Target sequence: MNYIYILFSNKDKRTYVGSTTDLNRRLSEHQTGKVKATKYRRPLILIYYEKYVSLKEARKREKYLKSSAGRKFIKKNNIVKYNGE

Starting binder sequence: GPTGKEVGIKILSLLQQAQVAADEKGGATVENFREMLKKAQEYLKNPEKMDEFLKEIKEVIEKDFKGLSKEEQEEIFQKFKELAEEHKKLANQ

The predicted pose of the binder on its target:
Amino acid sequence: MNYIYILFSNKDKRTYVGSTTDLNRRLSEHQTGKVKATKYRRPLILIYYEKYVSLKEARKREKYLKSSAGRKFIKKNNIVKYNGE
Amino acid sequence: GPTGKEVGIKILSLLQQAQVAADEKGGATVENFREMLKKAQEYLKNPEKMDEFLKEIKEVIEKDFKGLSKEEQEEIFQKFKELAEEHKKLANQ
């Protein structure tokens, strides 16, 4: 199972989009400072995720959520207000 | 000791972990998770409403976490109760 997830940083009030095959393990890695991209952005909160059987579809969705169109989707669905939006 | 904010973050982390575990076993949805996350953040700002929050968490577990065993459901609820009581205690200091 491939997960696409969105974290919200309480420090900078911005989102982070990532992907993993083991969401709880990956969330633990983020929260314990083992992920370079988010280490100095903690605390982080999971605010959204999606599941995909196909790695190809998961990567396509991740790319979309990182795009400007994906930012509009996040805002439209009231996932969390993002200060860069 | 831990601050009220730190305990609040533990409550949100427990909610996410429980949601992911329940979703893997079926019944839980990301939409219900998003709604409960918003409510949890509101209740964390209002510690006097903690009994109301615990009632809502119990209802969510029973309704949306059906893929988990009854023992697992009770274990998760007790952890929420312990953290919520700790949060309420720290908010009164």
């Amino acid at each position: 199972m491939n997960y696409i997830y969105i974290l919200f940083s309480n420090k900078d009030k911005r989102t982070y989009v990532g992907s993993t095959t083991d969401l709880n393990r990956r969330l633990s890695e983020h929260q314990t400072g083992k992920v370079k991209a988010t280490k100095y952005r903690r605390p982080l909160i999971l605010i959204y995720y999606e599941k995909y059987v196909s790695l190809k579809e998961a990567r396509k969705r991740e790319k979309y959520l990182k795009s400007s169109a994906g930012r509009k989707f996040i805002k439209k669905n009231n996932i969390v207000k993002y200060n860069g939006e | 000791g831990p601050t009220g904010k730190e305990v609040g973050i533990k409550i949100l982390s427990l909610l996410q972990q429980a949601q992911v575990a329940a979703d893997e076993k079926g019944g839980a949805t990301v939409e219900n998770f998003r709604e409960m996350l918003k409510k949890a953040q509101e209740y964390l700002k209002n510690p006097e409403k903690m009994d109301e929050f615990l009632k809502e968490i119990k209802e969510v577990i029973e309704k949306d976490f059906k893929g988990l065993s009854k023992e697992e459901q009770e274990e998760i609820f007790q952890k929420f109760k312990e953290l919520a009581e700790e949060h309420k205690k720290l908010a009164n200091q």

The target is a bacterial GIY-YIG domain-containing protein, and the binder is a helical minibinder of 93 residues. The site centres on the target strand from Leu44 to Lys51, which offers aliphatic side chains, tyrosines and an accessible backbone. Around it lie target Pro43, the helix bearing Leu23 and Asn24, and the C-terminal tail. The binder lays its first two helices across this surface. Every structure and every change in binding described here is computed by a structure prediction model, not measured.

## Trial 1: Positions 12 and 23

We begin in binder helix 1, changing leucine 12 to tyrosine and aspartate 23 to tryptophan. Leu12 rests on target Ile45, while Asp23 hydrogen-bonds to target Tyr49 and forms a salt bridge with Lys51. Predicted affinity falls, so the starting design remains the current lead. The variant cannot be placed reliably on the target. Added bulk and the loss of aspartate's polar pairing are both plausible causes.

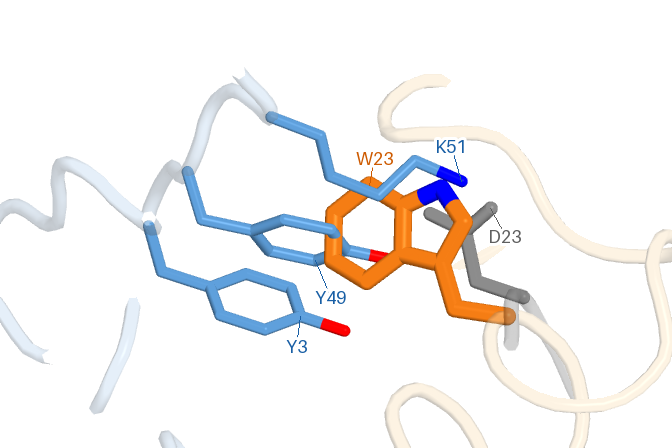
Aspartate 23 to tryptophan, overlaid on the earlier design's pose, with the old side chain gray, the new one orange, and target Tyr3, Tyr49 and Lys51 blue. Dashes in these pictures mark polar contacts in a single prediction; the text counts only contacts that most of the models share.

## Trial 2: Lysine at 16

The edit is glutamine 16 to lysine, midway along helix 1. Gln16 lies against target Leu46 and hydrogen-bonds to its backbone. The modelled interface deteriorates, and no dependable binding mode emerges. A long, charged side chain is probably hard to accommodate against this largely hydrophobic strand.

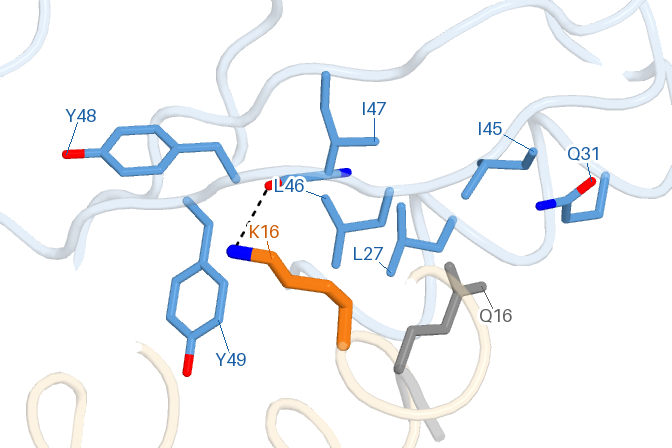
Glutamine 16 to lysine, with target Leu27, Gln31 and Ile45 through Tyr49.

## Trial 3: Arginine at 16

Changing glutamine 16 to arginine replaces the same contact with target Leu46. Predicted binding is reduced, and the binder's placement is again uncertain. Arginine is a versatile hydrogen-bond donor, but its size and charge may outweigh that here.

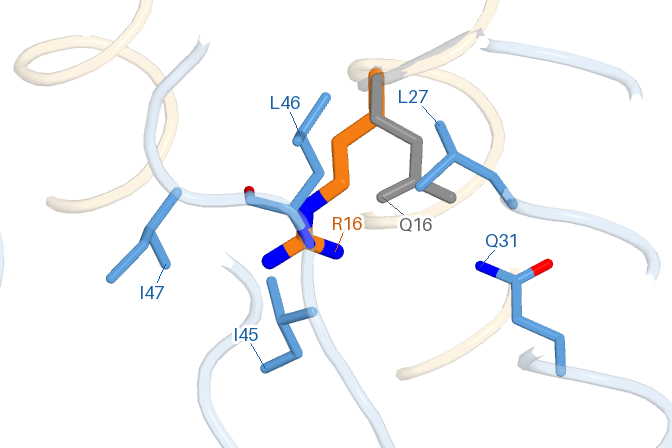
Glutamine 16 to arginine, overlaid on the earlier design's pose, near target Leu27, Gln31 and Leu46.

## Trial 4: Positions 16 and 30

This trial pairs glutamine 16 to glutamate with valine 30 to threonine. Gln16 bonds to the backbone of target Leu46, and Val30, in helix 2, sits against target Tyr48 and Tyr49. Predicted affinity falls, leaving no trustworthy pose to inspect. Both edits roughly preserve shape while adding charge or polarity, so either could make burial more costly.

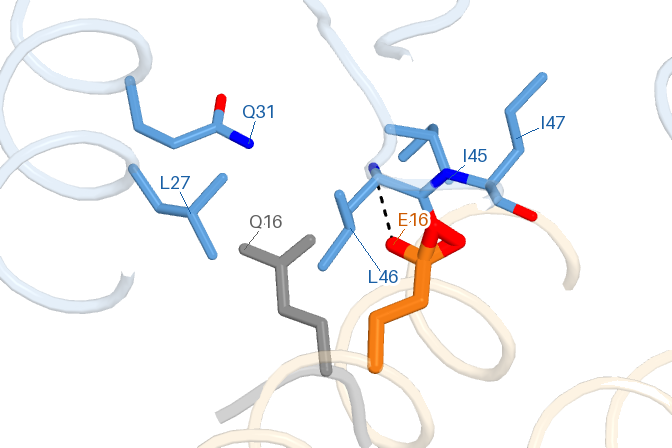
Glutamine 16 to glutamate, beside target Leu27, Gln31 and Ile45 through Ile47.

## Trial 5: Glycine at 16

Next comes glutamine 16 to glycine, which removes the side chain that reaches target Leu46 and its backbone. Predicted affinity rises sharply, and this variant becomes the current lead. Gly16 only grazes Leu46, while binder Val20 gains a contact with target Leu27. The likely explanation is that space is tight here: without a side chain, the helix can settle against the target, which seems worth more than the hydrogen bond. That would also account for the results with lysine, arginine and glutamate.

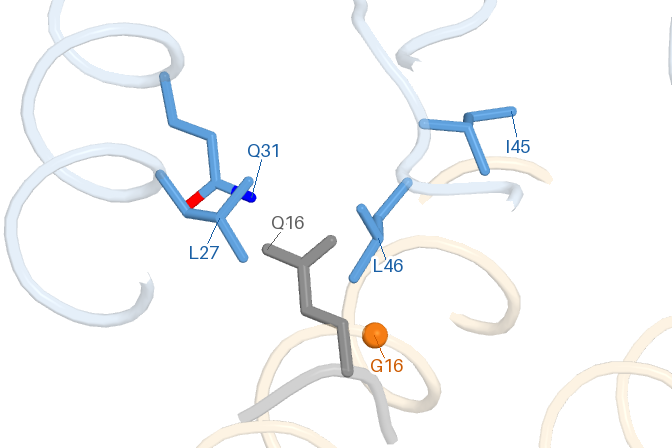
Glutamine 16 to glycine, facing target Leu27, Gln31, Ile45 and Leu46.

## Trial 6: Positions 30 and 37

Helix 2 takes two edits, valine 30 to glutamine and leucine 37 to tyrosine. Val30 contacts target Tyr48 and Tyr49, and Leu37 contacts target Ile47. The modelled interface deteriorates relative to the current lead. Gln30 keeps Tyr49 but loses Tyr48, whereas Tyr37 spans target Ile45 and Ile47. Poorer hydrophobic cover of the target tyrosines is a reasonable suspect, though this trial cannot separate the edits.

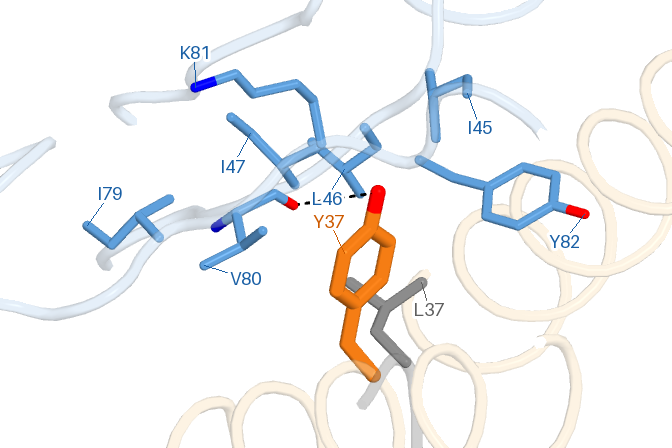
Leucine 37 to tyrosine, with target Ile45 through Ile47 and Ile79 through Tyr82.

## Trial 7: Position 87

Over in helix 4, the edit is histidine 87 to tyrosine, at a residue that just brushes target Tyr82. Predicted binding is essentially unchanged, and the edit is not kept. Tyr87 makes the same glancing contact, and elsewhere binder Gln17 meets target Gln31. The position seems too peripheral for an exchange of rings to matter.

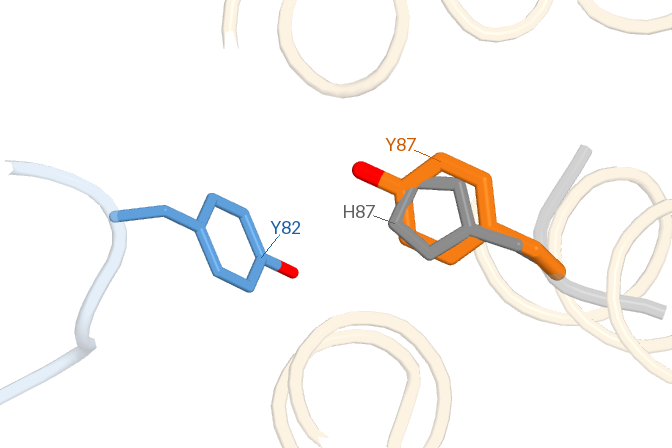
Histidine 87 to tyrosine, near target Tyr82.

## Trial 8: Positions 33 and 44

Here we have phenylalanine 33 to leucine and leucine 44 to phenylalanine, both in binder helix 2. Phe33 covers target Leu46, Ile47 and Tyr49, and binder Leu44 leans on target Tyr82. Predicted affinity falls steeply. Leu33 retains the same partners, but Phe44 has no consistent contact with the target, and binder Val20 loses target Leu27. Leucine may fill the central patch less well, or the new ring may disturb the binder's helix packing; the loss cannot be assigned to one edit.

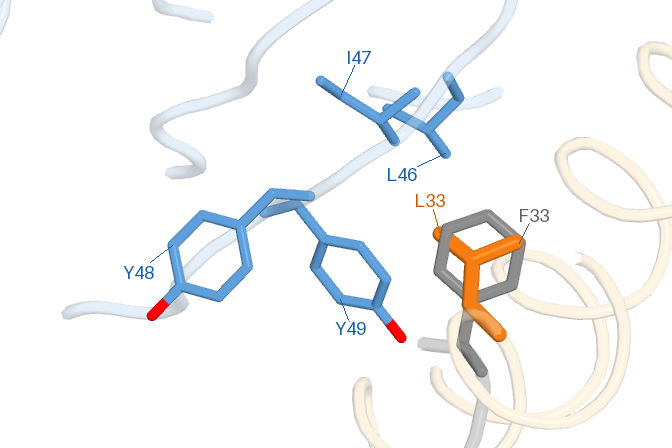
Phenylalanine 33 to leucine, against target Leu46 through Tyr49.

## Trial 9: Positions 4 and 19

In helix 1, glycine 4 to leucine accompanies glutamine 19 to phenylalanine. Gly4 is in marginal contact with target Tyr82, while Gln19 lies against target Tyr49 and hydrogen-bonds to it. Predicted binding is improved, and both edits pass into the current lead.

Leu4 makes no lasting target contact, and Phe19 only skims Tyr49. Nearby, binder Gln17 gains a backbone hydrogen bond with target Asn24, and binder Val20 trades target Leu27 for Tyr49. The new side chains' own contacts do not explain the gain. A subtle reseating of the helix may contribute, as may leucine's greater helix propensity.

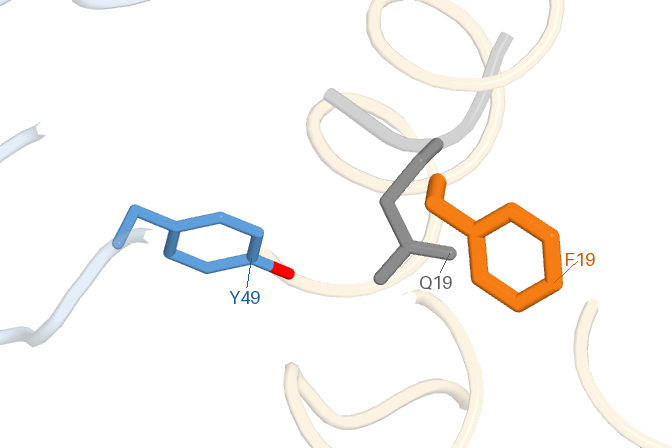
Glutamine 19 to phenylalanine, beside target Tyr49.

## Trial 10: Position 13

The edit is serine 13 to glutamine, in helix 1. Ser13 scarcely reaches target Gln31, Leu44 and Ile45. The modelled interface improves, making this the current lead. Gln13 lies along target Gln31 and hydrogen-bonds to the backbone of target Leu44. Its extra length apparently carries a polar group across a gap that serine cannot span.

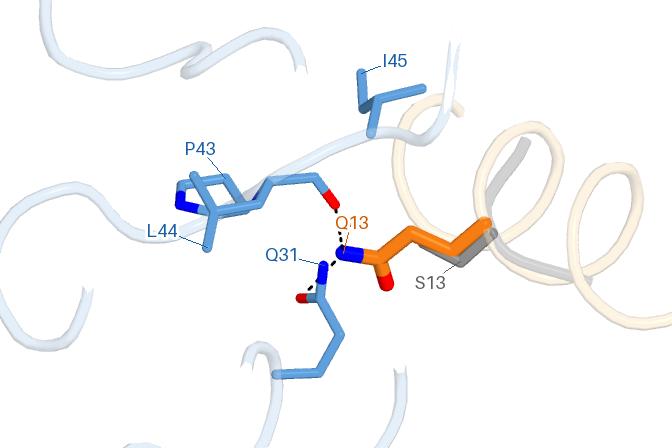
Serine 13 to glutamine, with target Gln31, Pro43, Leu44 and Ile45.

## Trial 11: Position 33

Changing phenylalanine 33 to glycine removes the side chain that meets target Leu46, Ile47 and Tyr49. Predicted binding is reduced. Gly33 makes no sustained contact, and target Tyr82 now touches binder Leu37 in place of Leu12. The edit probably leaves the hydrophobic centre of the site uncovered, and glycine may also loosen helix 2.

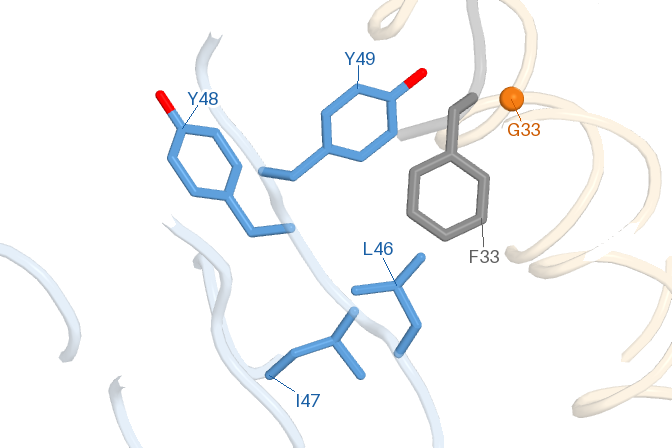
Phenylalanine 33 to glycine, opposite target Leu46 through Tyr49.

## Trial 12: Position 9

Early in helix 1, we change isoleucine 9 to aspartate. Ile9 nestles among target Asn10, Pro43 and Ile45. Predicted affinity holds about level, and the current lead keeps isoleucine. Asp9 retains Pro43 and hydrogen-bonds to Asn10, while binder Gln13 picks up Ile45. At this partly polar edge, a hydrogen bond seems able to offset some lost hydrophobic contact.

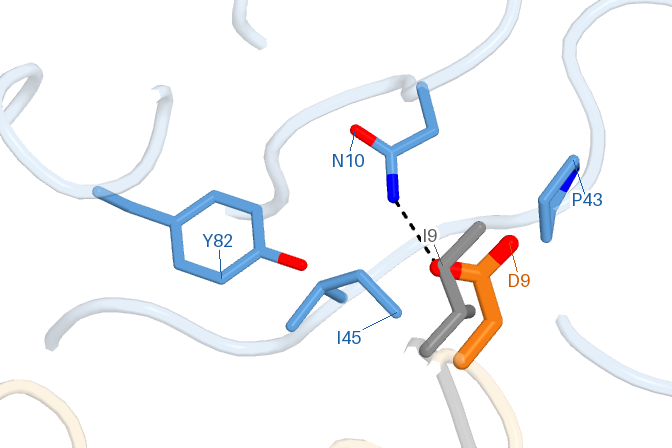
Isoleucine 9 to aspartate, among target Asn10, Pro43, Ile45 and Tyr82.

## Trial 13: Positions 33 and 41

This trial combines phenylalanine 33 to methionine with glutamine 41 to lysine, in helix 2. Phe33 sits on target Leu46, Ile47 and Tyr49, and Gln41 hydrogen-bonds to the backbone of target Lys81. There is little change in predicted binding, and neither edit is carried forward. Met33 reaches the same residues as the ring. Lys41 gives up the hydrogen bond and lies against target Tyr82, while binder Leu37 loses target Ile47. Flexible, hydrophobic methionine appears a fair substitute, although the two edits could be offsetting each other.

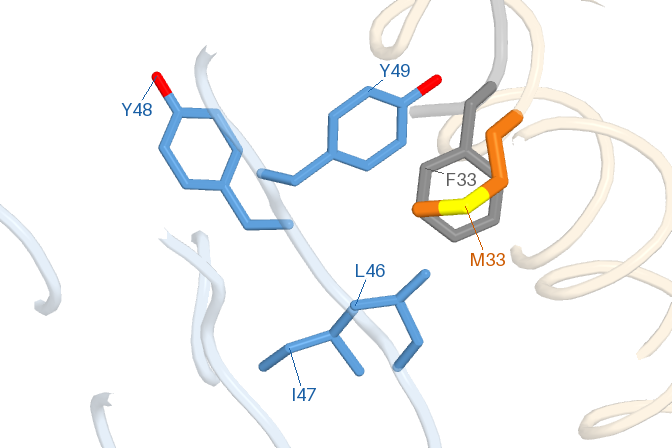
Phenylalanine 33 to methionine, with target Leu46 through Tyr49.

## Trial 14: Positions 9 and 20

The edits are isoleucine 9 to tyrosine and valine 20 to leucine, both in helix 1. Ile9 contacts target Asn10, Pro43 and Ile45, and Val20 sits among target Leu23, Asn24 and Tyr49. Predicted affinity falls. Tyr9 hydrogen-bonds to Asn10 and reaches target Tyr82, leaving Ile45 to binder Gln13. Leu20 keeps valine's partners, but binder Gln17 loses its backbone bond with Asn24, and binder Asp23 fits less closely against target Lys51. Extra bulk at either position may be nudging the helix out of place.

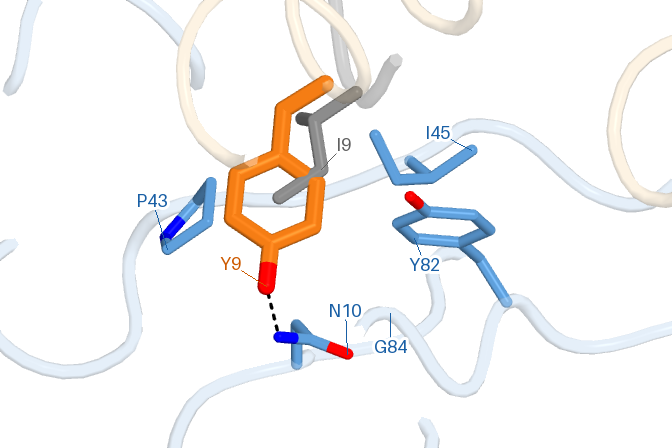
Isoleucine 9 to tyrosine, near target Asn10, Pro43, Ile45 and Tyr82.

## Trial 15: Position 20

Now the sole edit is valine 20 to tyrosine, at the contact with target Leu23, Asn24 and Tyr49. The modelled interface deteriorates. Tyr20 exchanges Tyr49 for target Tyr3, and the backbone bond between binder Gln17 and Asn24 disappears again. Binder Gln41 gains a hydrogen bond to the backbone of target Tyr82, and binder Glu24 moves clear of the like-charged target Asp22, but these do not compensate. The ring is probably too large for this close approach of helices.

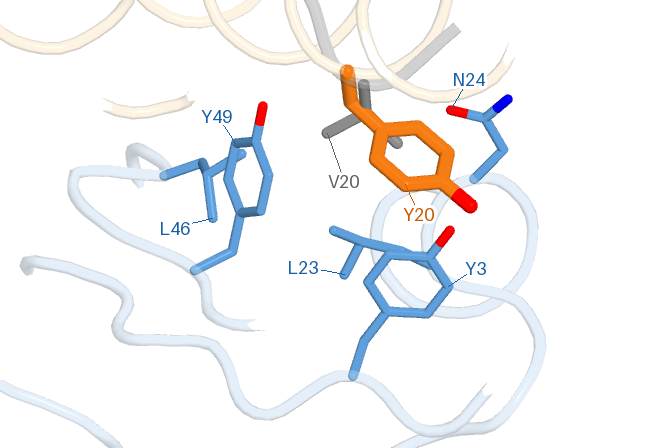
Valine 20 to tyrosine, with target Tyr3, Leu23, Asn24, Leu46 and Tyr49.

## Trial 16: Position 37

Leucine 37 to tyrosine returns on its own, where Leu37 touches target Ile47. Predicted binding is about the same, so the current lead stands. Tyr37 adds target Ile45, while binder Leu12 loses target Tyr82, perhaps an even trade. This tolerance points to Gln30 as the likelier problem in trial 6, although the surrounding sequence has since changed.

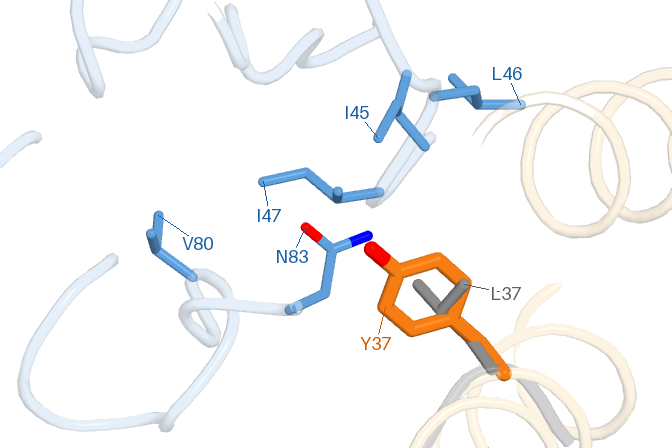
Leucine 37 to tyrosine, beside target Ile45, Leu46, Ile47 and Val80.

## The resulting design

The best design is the variant from trial 10: GPTLKEVGIKILQLLGQAFVAADEKGGATVENFREMLKKAQEYLKNPEKMDEFLKEIKEVIEKDFKGLSKEEQEEIFQKFKELAEEHKKLANQ

It carries glycine 4 to leucine, serine 13 to glutamine, glutamine 16 to glycine and glutamine 19 to phenylalanine. Its predicted binding is greatly improved over the start, and its interface is modelled with confidence.

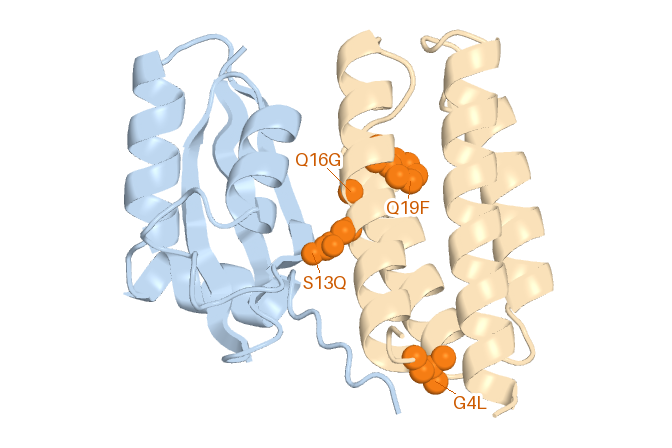
The whole final complex, with the target pale blue, the binder pale orange and the side chains that differ from the start as orange spheres.

The predictions favor a binder whose first helix can lie close to the target. That means glycine at binder position 16, a compact hydrophobic residue such as valine at 20, and a glutamine at 13 to reach the backbone of target Leu44. Binder Leu4 and Phe19 are favored as a pair, for unclear reasons.

They also favor hydrophobic cover of the target strand from Ile45 to Tyr49, supplied by binder Leu12, Val30, Phe33 and Leu37. Position 33 suits a large hydrophobic side chain, phenylalanine or possibly methionine. Polar contacts border this patch: binder Asp23 pairs with target Tyr49 and Lys51, and binder Arg34 and Gln41 bond to the target's C-terminal region, though none of these is tested alone. There is latitude for aspartate at binder position 9 and tyrosine at 37 or 87.

What the predictions disfavor most clearly is a long or charged side chain at binder position 16, a bulky ring at 20, and no side chain at 33. The paired edits also suggest caution with polar residues at 30, large aromatics at 12 and 23, and especially leucine at 33 combined with phenylalanine at 44.